Antibody swaps against the transcription modulator YdgT

The target is the transcription modulator YdgT from Salmonella paratyphi A.

Target sequence: MTVQDYLLKFRKISSLESLEKLFDHLNYTLTDDMDIVNMYRAADHRRAELVSGGRLFDVGQVPQSVWRYVQ

Starting antibody Fv, numbered sequentially along each chain: VH: EVQLVQSGAEVKKPGASVKVSCKASGYTFKYVETHWVRQAPGQGLEWIGYIRVLSGPQTYRRKFQGRVTMTADTSTSTVYMELSSLRSEDTAVYYCARRQGPGYSFAYWGQGTLVTVSS VL: DVQVTQSPSSLSASVGDRVTITCRSSQSKNDKSRNEAISWYLHKPGKAPQLLIYEATILYSGVPDRFSGSGSGTDFTLTISSLQPEDFATYYCQQLRNRGFTFGQGTKVEIK

Predicted structure:
């Protein structure tokens, strides 16, 4: 699955707590390294969206100023 | 502003353990990964592993599995890395790094903690 | 076992020179897509590492624009377009793989 594919899955979630539970589940169950890498990148992207009040960004378009607030 | 402050230098004998602390300030660290990276004299950077405090198991590089333990105290925003059964080759500067940066990168680092293991 | 190999191991250059450092990751025969989760760091003795480039090509905020990253797939390059006195340091690439990180061996850049 691509970064975009995982991002669409994470976009069904509106809270950081639920996002991190799904991330941990996928991190435990995925076995393909590129799926894991793409999942990690998508999760980080979704964290950035959630700390921006749920504002959506295209992949690669998260403003760098947002990253300081990702927890 | 994110800051990571590490505990002071340590001198240990072979076979002992060391516990290095990393205190974060600026943001909640509840879900943030704290990574540990070391540099032995004359060597490059070496990733050790990371902890996420309130979710999922810690992940350690295979070579450290069984000797490293990472823990956290959320009330003080402090992460600890303990390395046991120390050897002389464990002499290094140990850095904590907060994965809070774009693209799964390390933008924020502690100042480093020198651990010396000598007979 | 994933390895990230930098070259050269060291180089000497003059102020104003263009410097190029390469980073090559091993790729399993089963990898179907490119891993662009590459970061570049500058490291000086007695200081913490400093992020320069993330996602292979994106310049981190506050880093001078003489630094640039390029490449895709398994081959990645850090370029310093005009070397400055403060740029002598050891440079590391880092890749996200296997739920963790692998650093290259480092490239020491010395000013002549």
């Amino acid at each position: 699955m691509t970064v975009q594919d995982y991002l669409l899955k994470f976009r069904k979630i509106s809270s950081l707590e639920s996002l991190e539970k799904l991330f941990d589940h996928l991190n435990y169950t995925l076995t393909d390294d590129m799926d894991i890498v793409n999942m990690y990148r998508a999760a980080d992207h979704r964290r950035a969206e959630l700390v921006s009040g749920g504002r959506l960004f295209d992949v690669g378009q998260v403003p760098q100023s947002v990253w300081r607030y990702v927890q | 502003e994110v800051q990571l402050v590490q505990s002071g230098a340590e001198v240990k004998k072979p076979g002992a353990s060391v516990k290095v602390s990393c205190k974060a300030s600026g943001y909640t660290f509840k879900y943030v990964e704290t990574h540990w990276v070391r540099q032995a004299p004359g060597q490059g950077l070496e990733w050790i592993g990371y902890i996420r405090v309130l979710s999922g198991p810690q992940t350690y590089r295979r070579k450290f599995q069984g000797r490293v333990t990472m823990t956290a105290d959320t009330s003080t925003s402090t992460v600890y890395m303990e390395l046991s059964s120390l050897r002389s080759e464990d002499t290094a500067v140990y850095y904590c790094a907060r994965r809070q940066g774009p693209g799964y990168s390390f933008a924020y680092w502690g100042q480093g903690t020198l651990v010396t293991v000598s007979s | 076992d994933v390895q990230v190999t930098q070259s050269p191991s060291s180089l000497s250059a003059s102020v104003g020179d263009r410097v190029t450092i390469t980073c090559r990751s091993s790729q399993s025969k089963n990898d179907k897509s490119r891993n662009e989760a590459i970061s570049w760091y500058l490291h000086k003795p007695g200081k913490a590492p400093q992020l320069l480039i993330y996602e292979a090509t994106i310049l981190y905020s506050g880093v001078p624009d003489r630094f640039s990253g390029s490449g895709s797939g398994t081959d990645f390059t850090l370029t310093i377009s005009s070397l400055q006195p403060e740029d002598f340091a050891t440079y590391y690439c880092q890749q996200l793989r296997n739920r963790g990180f692998t650093f290259g061996q480092g490239t020491k850049v010395e000013i002549k």

Every structure and effect on binding here is a prediction model's presumably sensible guess, not a measurement.

1. What happens when heavy-chain T28S, P102L and Y104F are combined with light-chain N35P? Predicted affinity is about the same as for the starting design, which remains the baseline. Without its hydroxyl, the ring at heavy-chain 104 leaves target D44 and lies against V37, Y40 and R41. Heavy-chain S28 and L102 keep their target partners, Q71 and W67, while light-chain P35 loses target M34. The pose shifts, and gains seem to offset losses.

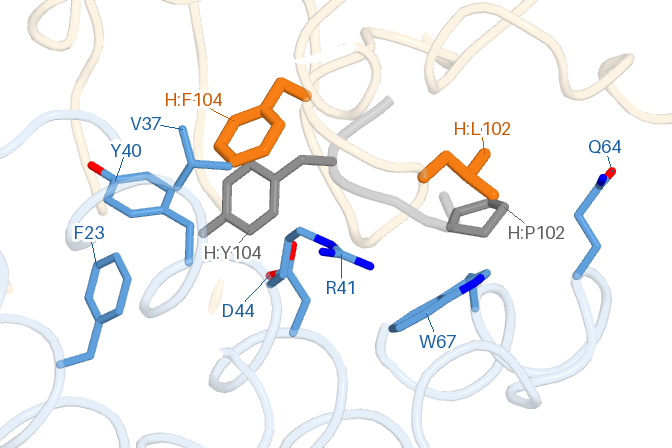
Heavy-chain Y104F and P102L near target Y40, D44 and W67, with old side chains gray, new ones orange and target residues blue. The close-ups each come from a single predicted structure, whose polar contacts are dashed; the text follows the consensus of the predictions, so the two can differ.

2. What does heavy-chain P102L do alone? It is predicted to be harmless, but is not kept. The proline in CDR-H3 rests against target W67, whereas the leucine, in a shifted pose, only grazes D44. That proline contact appears dispensable.

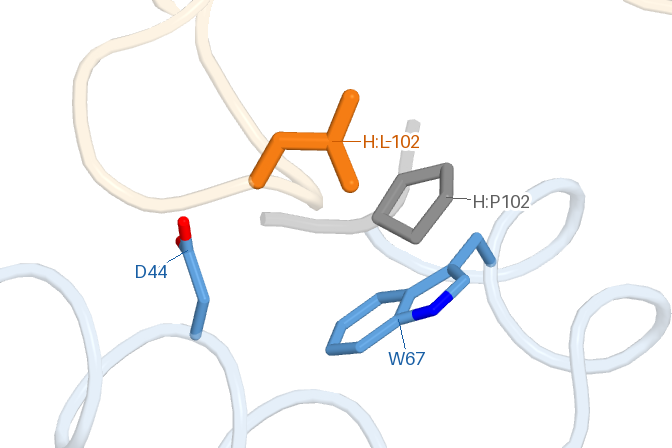
Heavy-chain P102L beside target D44 and W67.

3. How do heavy-chain S55H and P102I fare? Predicted affinity is lower, so both are dropped. In CDR-H2, the small S55 hydrogen-bonds to target D24, but the bulkier histidine only brushes E17, K21 and D24. Heavy-chain I102 exchanges contact with target W67 for a backbone hydrogen bond to D44. Since leaving W67 is tolerated in trial 2, the lost serine bond is a plausible cause, though it is not isolated.

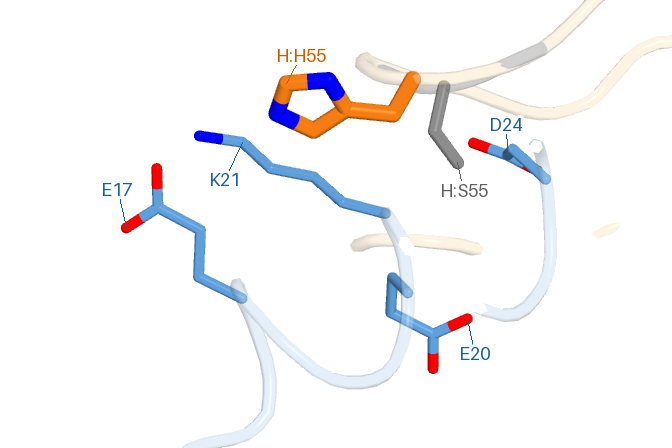
Heavy-chain S55H near target E17, K21 and D24.

4. What follows from heavy-chain T28S with light-chain R97Y? The pair is predicted to be harmless, and the baseline stands. The salt bridge from light-chain R97 to target D33 becomes a hydrogen bond and close packing from tyrosine, suggesting that a charge is not essential here. Heavy-chain S28 retains the backbone bond to target Q71, which needs no particular side chain.

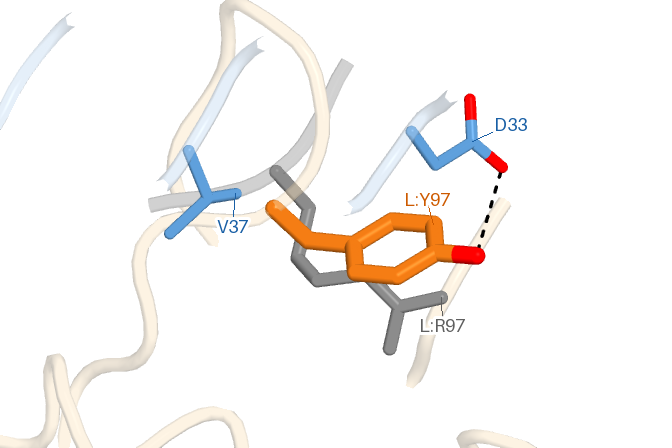
Light-chain R97Y beside target D33 and V37.

5. What is the effect of heavy-chain R52W, S55R and R98V with light-chain R99M? The set is predicted to be harmful and is discarded. Heavy-chain R52 pairs with the acidic target residues E20 and D24, which neutral tryptophan cannot do. The antibody adopts a different pose, with heavy-chain W52 against target Y40 and R41, and heavy-chain R55 bridging to target D44. Light-chain M99 loses the arginine's bonds to target N27 and L30, and heavy-chain V98 has no stable partner. Losing the acidic anchor may drive the move, but no swap can be singled out.

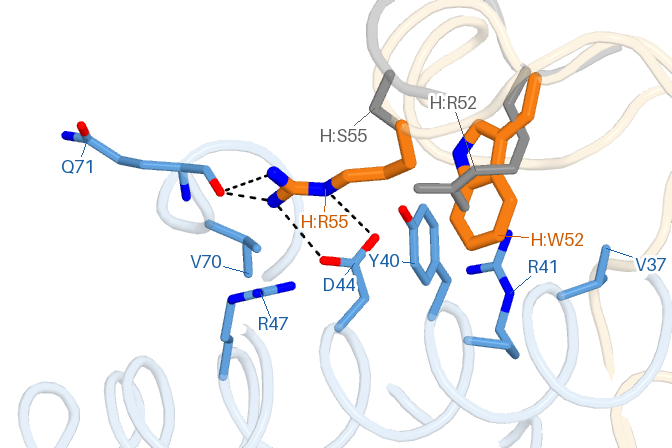
Heavy-chain R52W and S55R near target Y40, R41 and D44, with the old binder overlaid on the new pose.

6. How does heavy-chain P102M compare with the baseline? Predicted affinity hardly changes, so proline stays. Methionine, also nonpolar, takes over the contact with target W67. Nearby, heavy-chain G103 gains a backbone bond to target D44 while heavy-chain Y104 loses its packing, apparently an even trade.

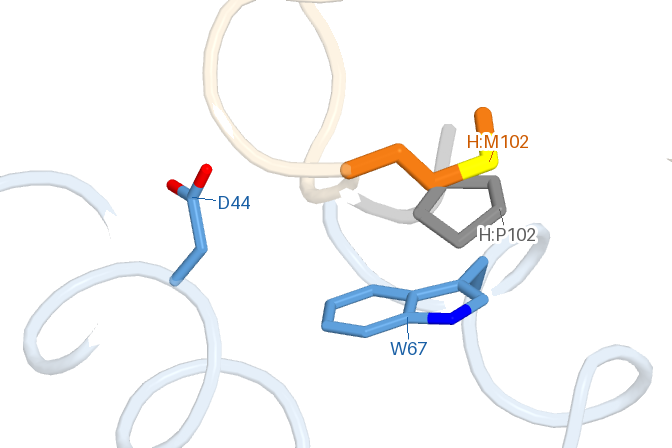
Heavy-chain P102M beside target D44 and W67.

7. What about heavy-chain Q100K? This swap is predicted to be harmless and is not carried forward. Glutamine hydrogen-bonds to the target backbone at R68 and V70, and lysine does so at W67. Either side chain can donate to a backbone carbonyl, which may explain the tie.

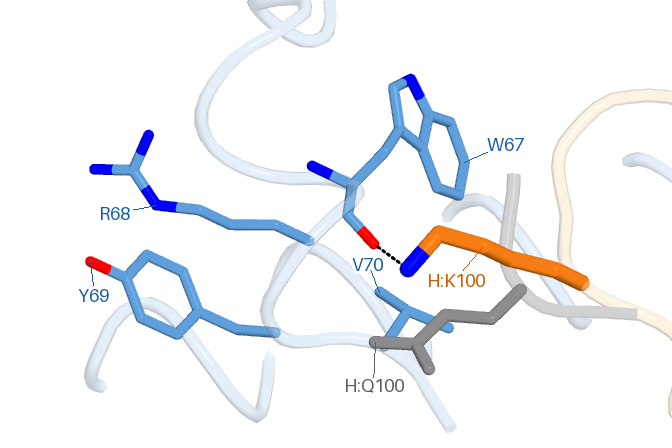
Heavy-chain Q100K near target W67, R68 and V70.

8. What comes of heavy-chain G101L with light-chain R99M? Predicted affinity is far higher, and this becomes the baseline. Glycine in CDR-H3 scarcely reaches the target, while leucine lies against D44 and V70 and bonds through its backbone to Q71. The pose shifts, and light-chain M99 gives up the arginine's hold on target N27, L30, I36 and Y40 with no stable replacement. Leucine filling empty space is the likelier explanation, but the two swaps are not tested separately.

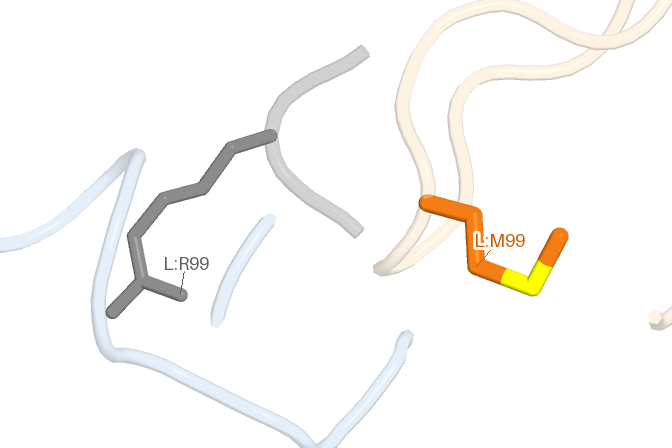
Light-chain R99M with the old binder overlaid on the new pose and no target residue near enough to draw.

9. How do heavy-chain T34M, P102L and Y104M fare with light-chain L96F? Predicted affinity is probably lower, and the set is dropped. In the baseline, heavy-chain Y104 hydrogen-bonds to target R41 and the V37 backbone, whereas methionine only nestles against V37 and Y40. Heavy-chain L102 adds backbone bonds to target R41 and D44, light-chain F96 moves from target Y40 toward D33 and V37, and heavy-chain M34 stays out of contact. The shifted pose also breaks the bond from heavy-chain L101 to target Q71, so several causes are possible.

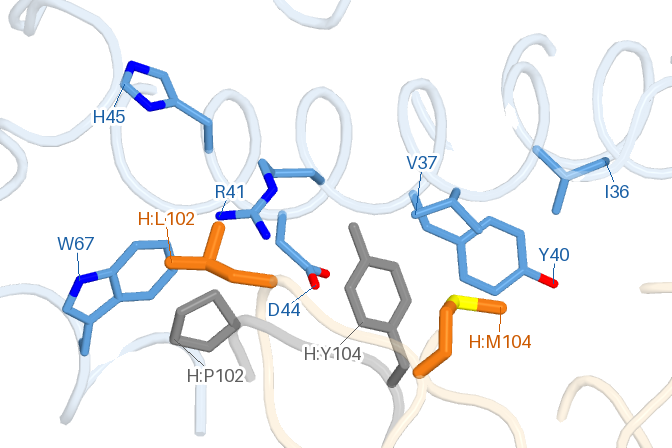
Heavy-chain P102L and Y104M near target V37, Y40, R41, D44 and W67.

10. What does heavy-chain V32H do? It is predicted to be helpful and joins the baseline. Valine at this CDR-H1 position makes no lasting contact. Histidine is longer and has polar ring nitrogens, and it sits against target Q71 while hydrogen-bonding to the backbone of V70 and Q71. As a lone swap it earns the credit, plausibly by securing the target's C-terminus.

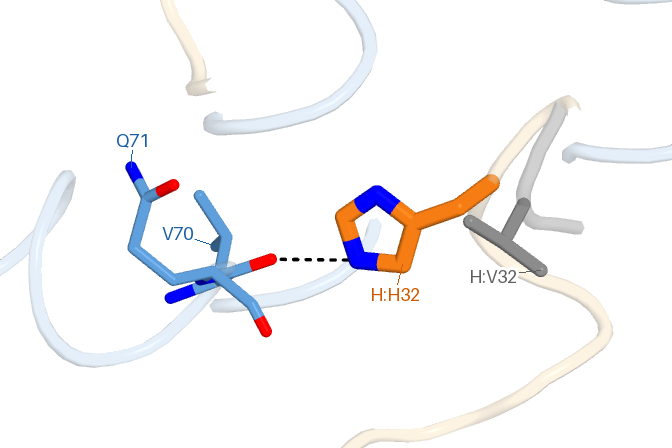
Heavy-chain V32H beside target V70 and Q71.

11. What results from heavy-chain L54Y and Y104M with light-chain E36P and I58T? Predicted affinity stays level, and none is kept. Heavy-chain Y54 loses target L16 but hydrogen-bonds to E17, and light-chain P36 reaches target M34. These gains may balance the hydrogen bonds lost at heavy-chain 104 and H32. Light-chain 58 is out of contact either way.

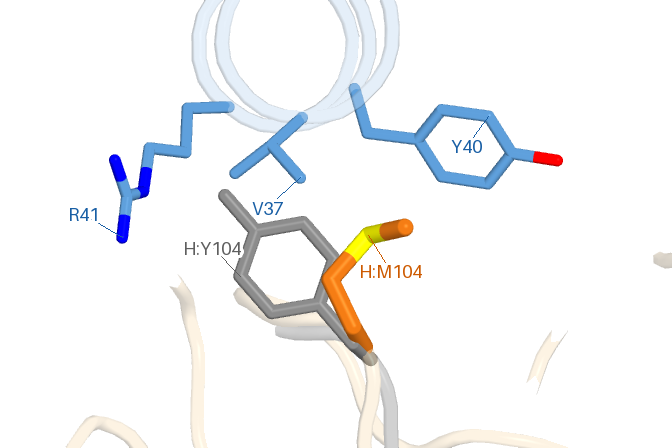
Heavy-chain Y104M near target V37, Y40 and R41.

12. And heavy-chain Y104M by itself? It is predicted to be harmless, leaving the baseline as it is. Methionine gives up tyrosine's bonds to target V37 and R41 and touches only Y40. Those bonds may be worth less than they appear, or new CDR-H2 contacts with target E20 and D24 in the shifted pose may compensate.

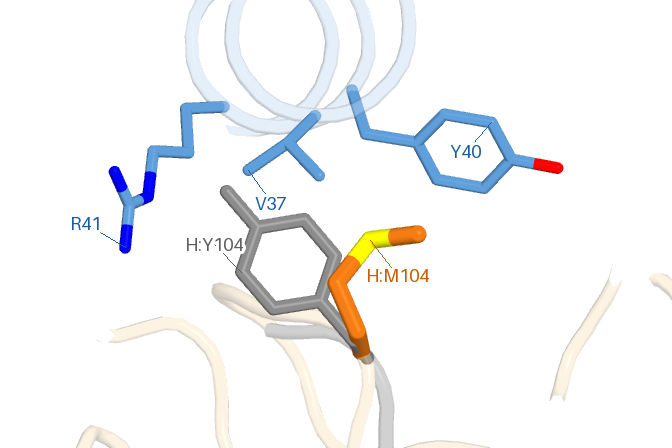
Heavy-chain Y104M beside target V37, Y40 and R41.

13. How does the design respond to heavy-chain L54Y and P57V with light-chain I58T and M99K? There is little change in predicted affinity, so the baseline holds. Light-chain K99, unlike methionine, bonds to the target backbone at N27, Y28 and L30. Heavy-chain V57 newly meets target D24, while heavy-chain Y54 trades target L16 and E20 for K21. Heavy-chain H32 loses its bonds to the target's C-terminus, perhaps cancelling the gains.

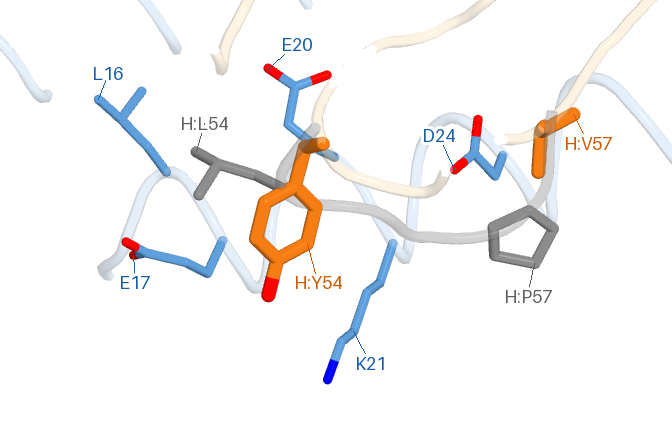
Heavy-chain L54Y and P57V near target E17, K21 and D24.

14. What happens when heavy-chain T28S accompanies heavy-chain Y104M? The pair is predicted to be slightly harmful and is set aside. Methionine again keeps only target Y40, and neither threonine nor serine at heavy-chain 28 holds the target. Heavy-chain H32 loses its hydrogen bonds, but it also does so in trials 11 and 13, so the contacts do not clearly explain the dip.

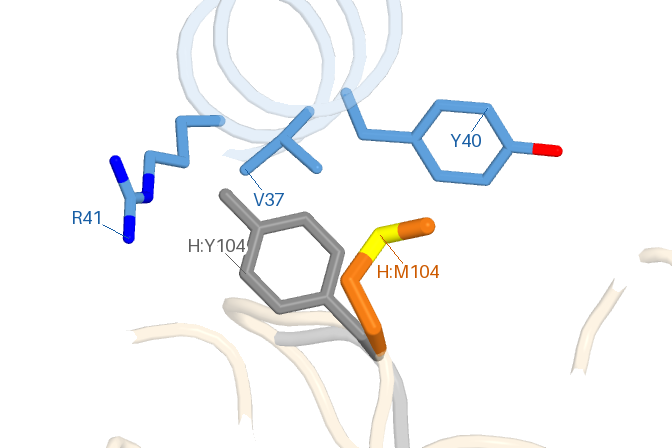
Heavy-chain Y104M with target V37, Y40 and R41.

15. What do heavy-chain E33M, L54R, R98Q and Y104D do together? Predicted affinity is far lower, and all are rejected. In a different pose, heavy-chain R54 forms salt bridges with target E20 and D24, heavy-chain D104 pairs with target R41, and heavy-chain M33 leans on target Y40. However, heavy-chain Q98 loses the arginine's bonds to target Q71, and the aspartate loses Y40, which tyrosine, phenylalanine and methionine can all contact. These losses, or the cost of placing a charge against nonpolar target V37, may outweigh the new salt bridges.

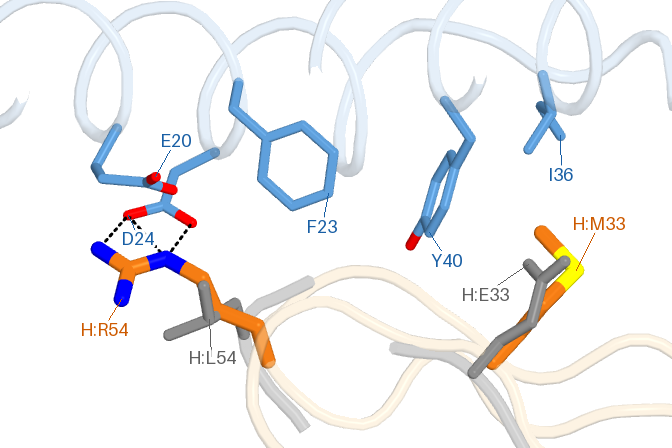
Heavy-chain L54R and E33M near target E20, F23, D24 and Y40, with the old binder overlaid on the new pose.

16. Where does heavy-chain L54Y with light-chain E36P lead? The pair is predicted to be harmless and is not adopted. Tyrosine keeps leucine's contacts with target E17 and E20 but not L16, while the CDR-L1 proline finds target M34 and V37. Weakened contacts at heavy-chain H32 and S55 may offset that added nonpolar surface.

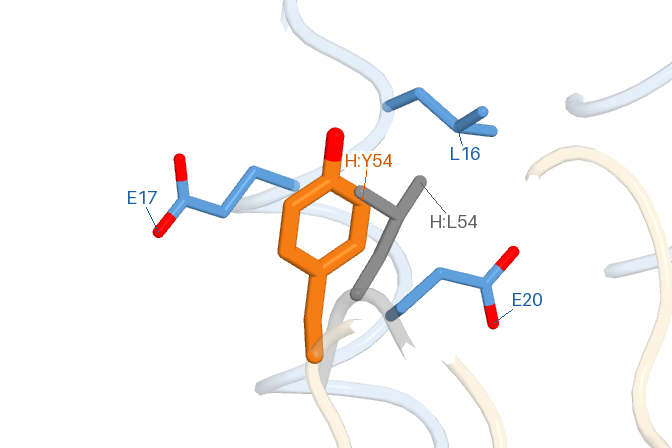
Heavy-chain L54Y near target L16, E17 and E20.

17. What is the outcome of heavy-chain P57V and Y104M with light-chain E36P and L96Y? Predicted affinity is slightly higher, and the set is kept. In CDR-L3, Y96 spreads over target D33, I36 and V37, where leucine meets I36 and Y40. Light-chain P36 gains target M34, heavy-chain M104 covers target V37 and Y40 without tyrosine's hydrogen bonds, and heavy-chain V57 only skims target D24. A better fit along the helix bearing M34 and V37 may explain the gain, which belongs to the group.

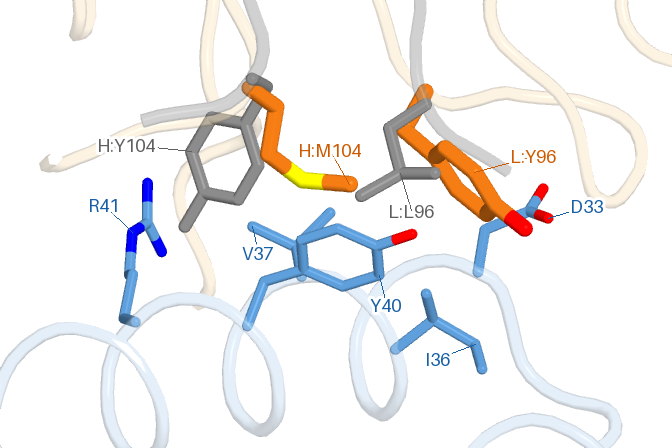
Heavy-chain Y104M and light-chain L96Y near target D33, I36, V37 and Y40.

The best design overall comes from trial 17, with predicted affinity far higher than at the start and a confidently modelled interface. It carries heavy-chain V32H, P57V, G101L and Y104M, and light-chain E36P, L96Y and R99M.

Final sequence: VH: EVQLVQSGAEVKKPGASVKVSCKASGYTFKYHETHWVRQAPGQGLEWIGYIRVLSGVQTYRRKFQGRVTMTADTSTSTVYMELSSLRSEDTAVYYCARRQLPGMSFAYWGQGTLVTVSS VL: DVQVTQSPSSLSASVGDRVTITCRSSQSKNDKSRNPAISWYLHKPGKAPQLLIYEATILYSGVPDRFSGSGSGTDFTLTISSLQPEDFATYYCQQYRNMGFTFGQGTKVEIK

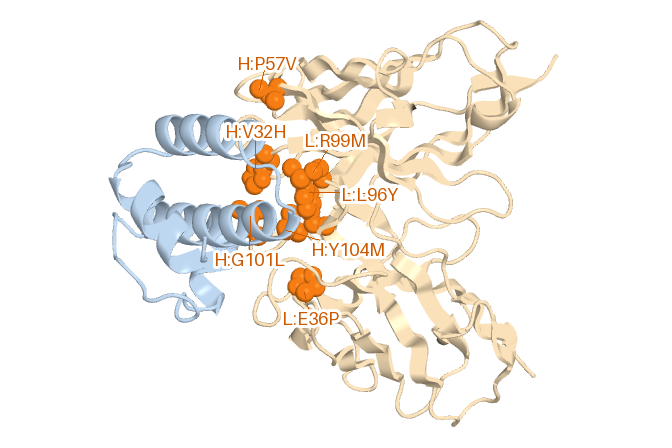
The final complex, with the target pale blue, the binder pale orange and side chains that differ from the start as orange spheres.

For this target, the predictions favor a firm hold on its C-terminal W67, V70 and Q71. That comes from a sizeable nonpolar side chain at heavy-chain 101, histidine at heavy-chain 32 and a hydrogen-bonding arginine at heavy-chain 98, though only the histidine's benefit is isolated. They also favor nonpolar or aromatic side chains at heavy-chain 104 and light-chain 36 and 96, covering target M34, I36, V37 and Y40.

The favored design matches the target's charges as well: heavy-chain R52 and the small, polar S55 face the E20 and D24 patch, heavy-chain R99 pairs with target D44, and light-chain E55 pairs with target R41. The predictions argue against bulky replacements at heavy-chain 52 and 55, removal of heavy-chain R98, and aspartate at heavy-chain 104, although each warning rests on combined swaps. Extra hydrogen bonds or salt bridges do not reliably raise predicted affinity when established contacts are lost along the way.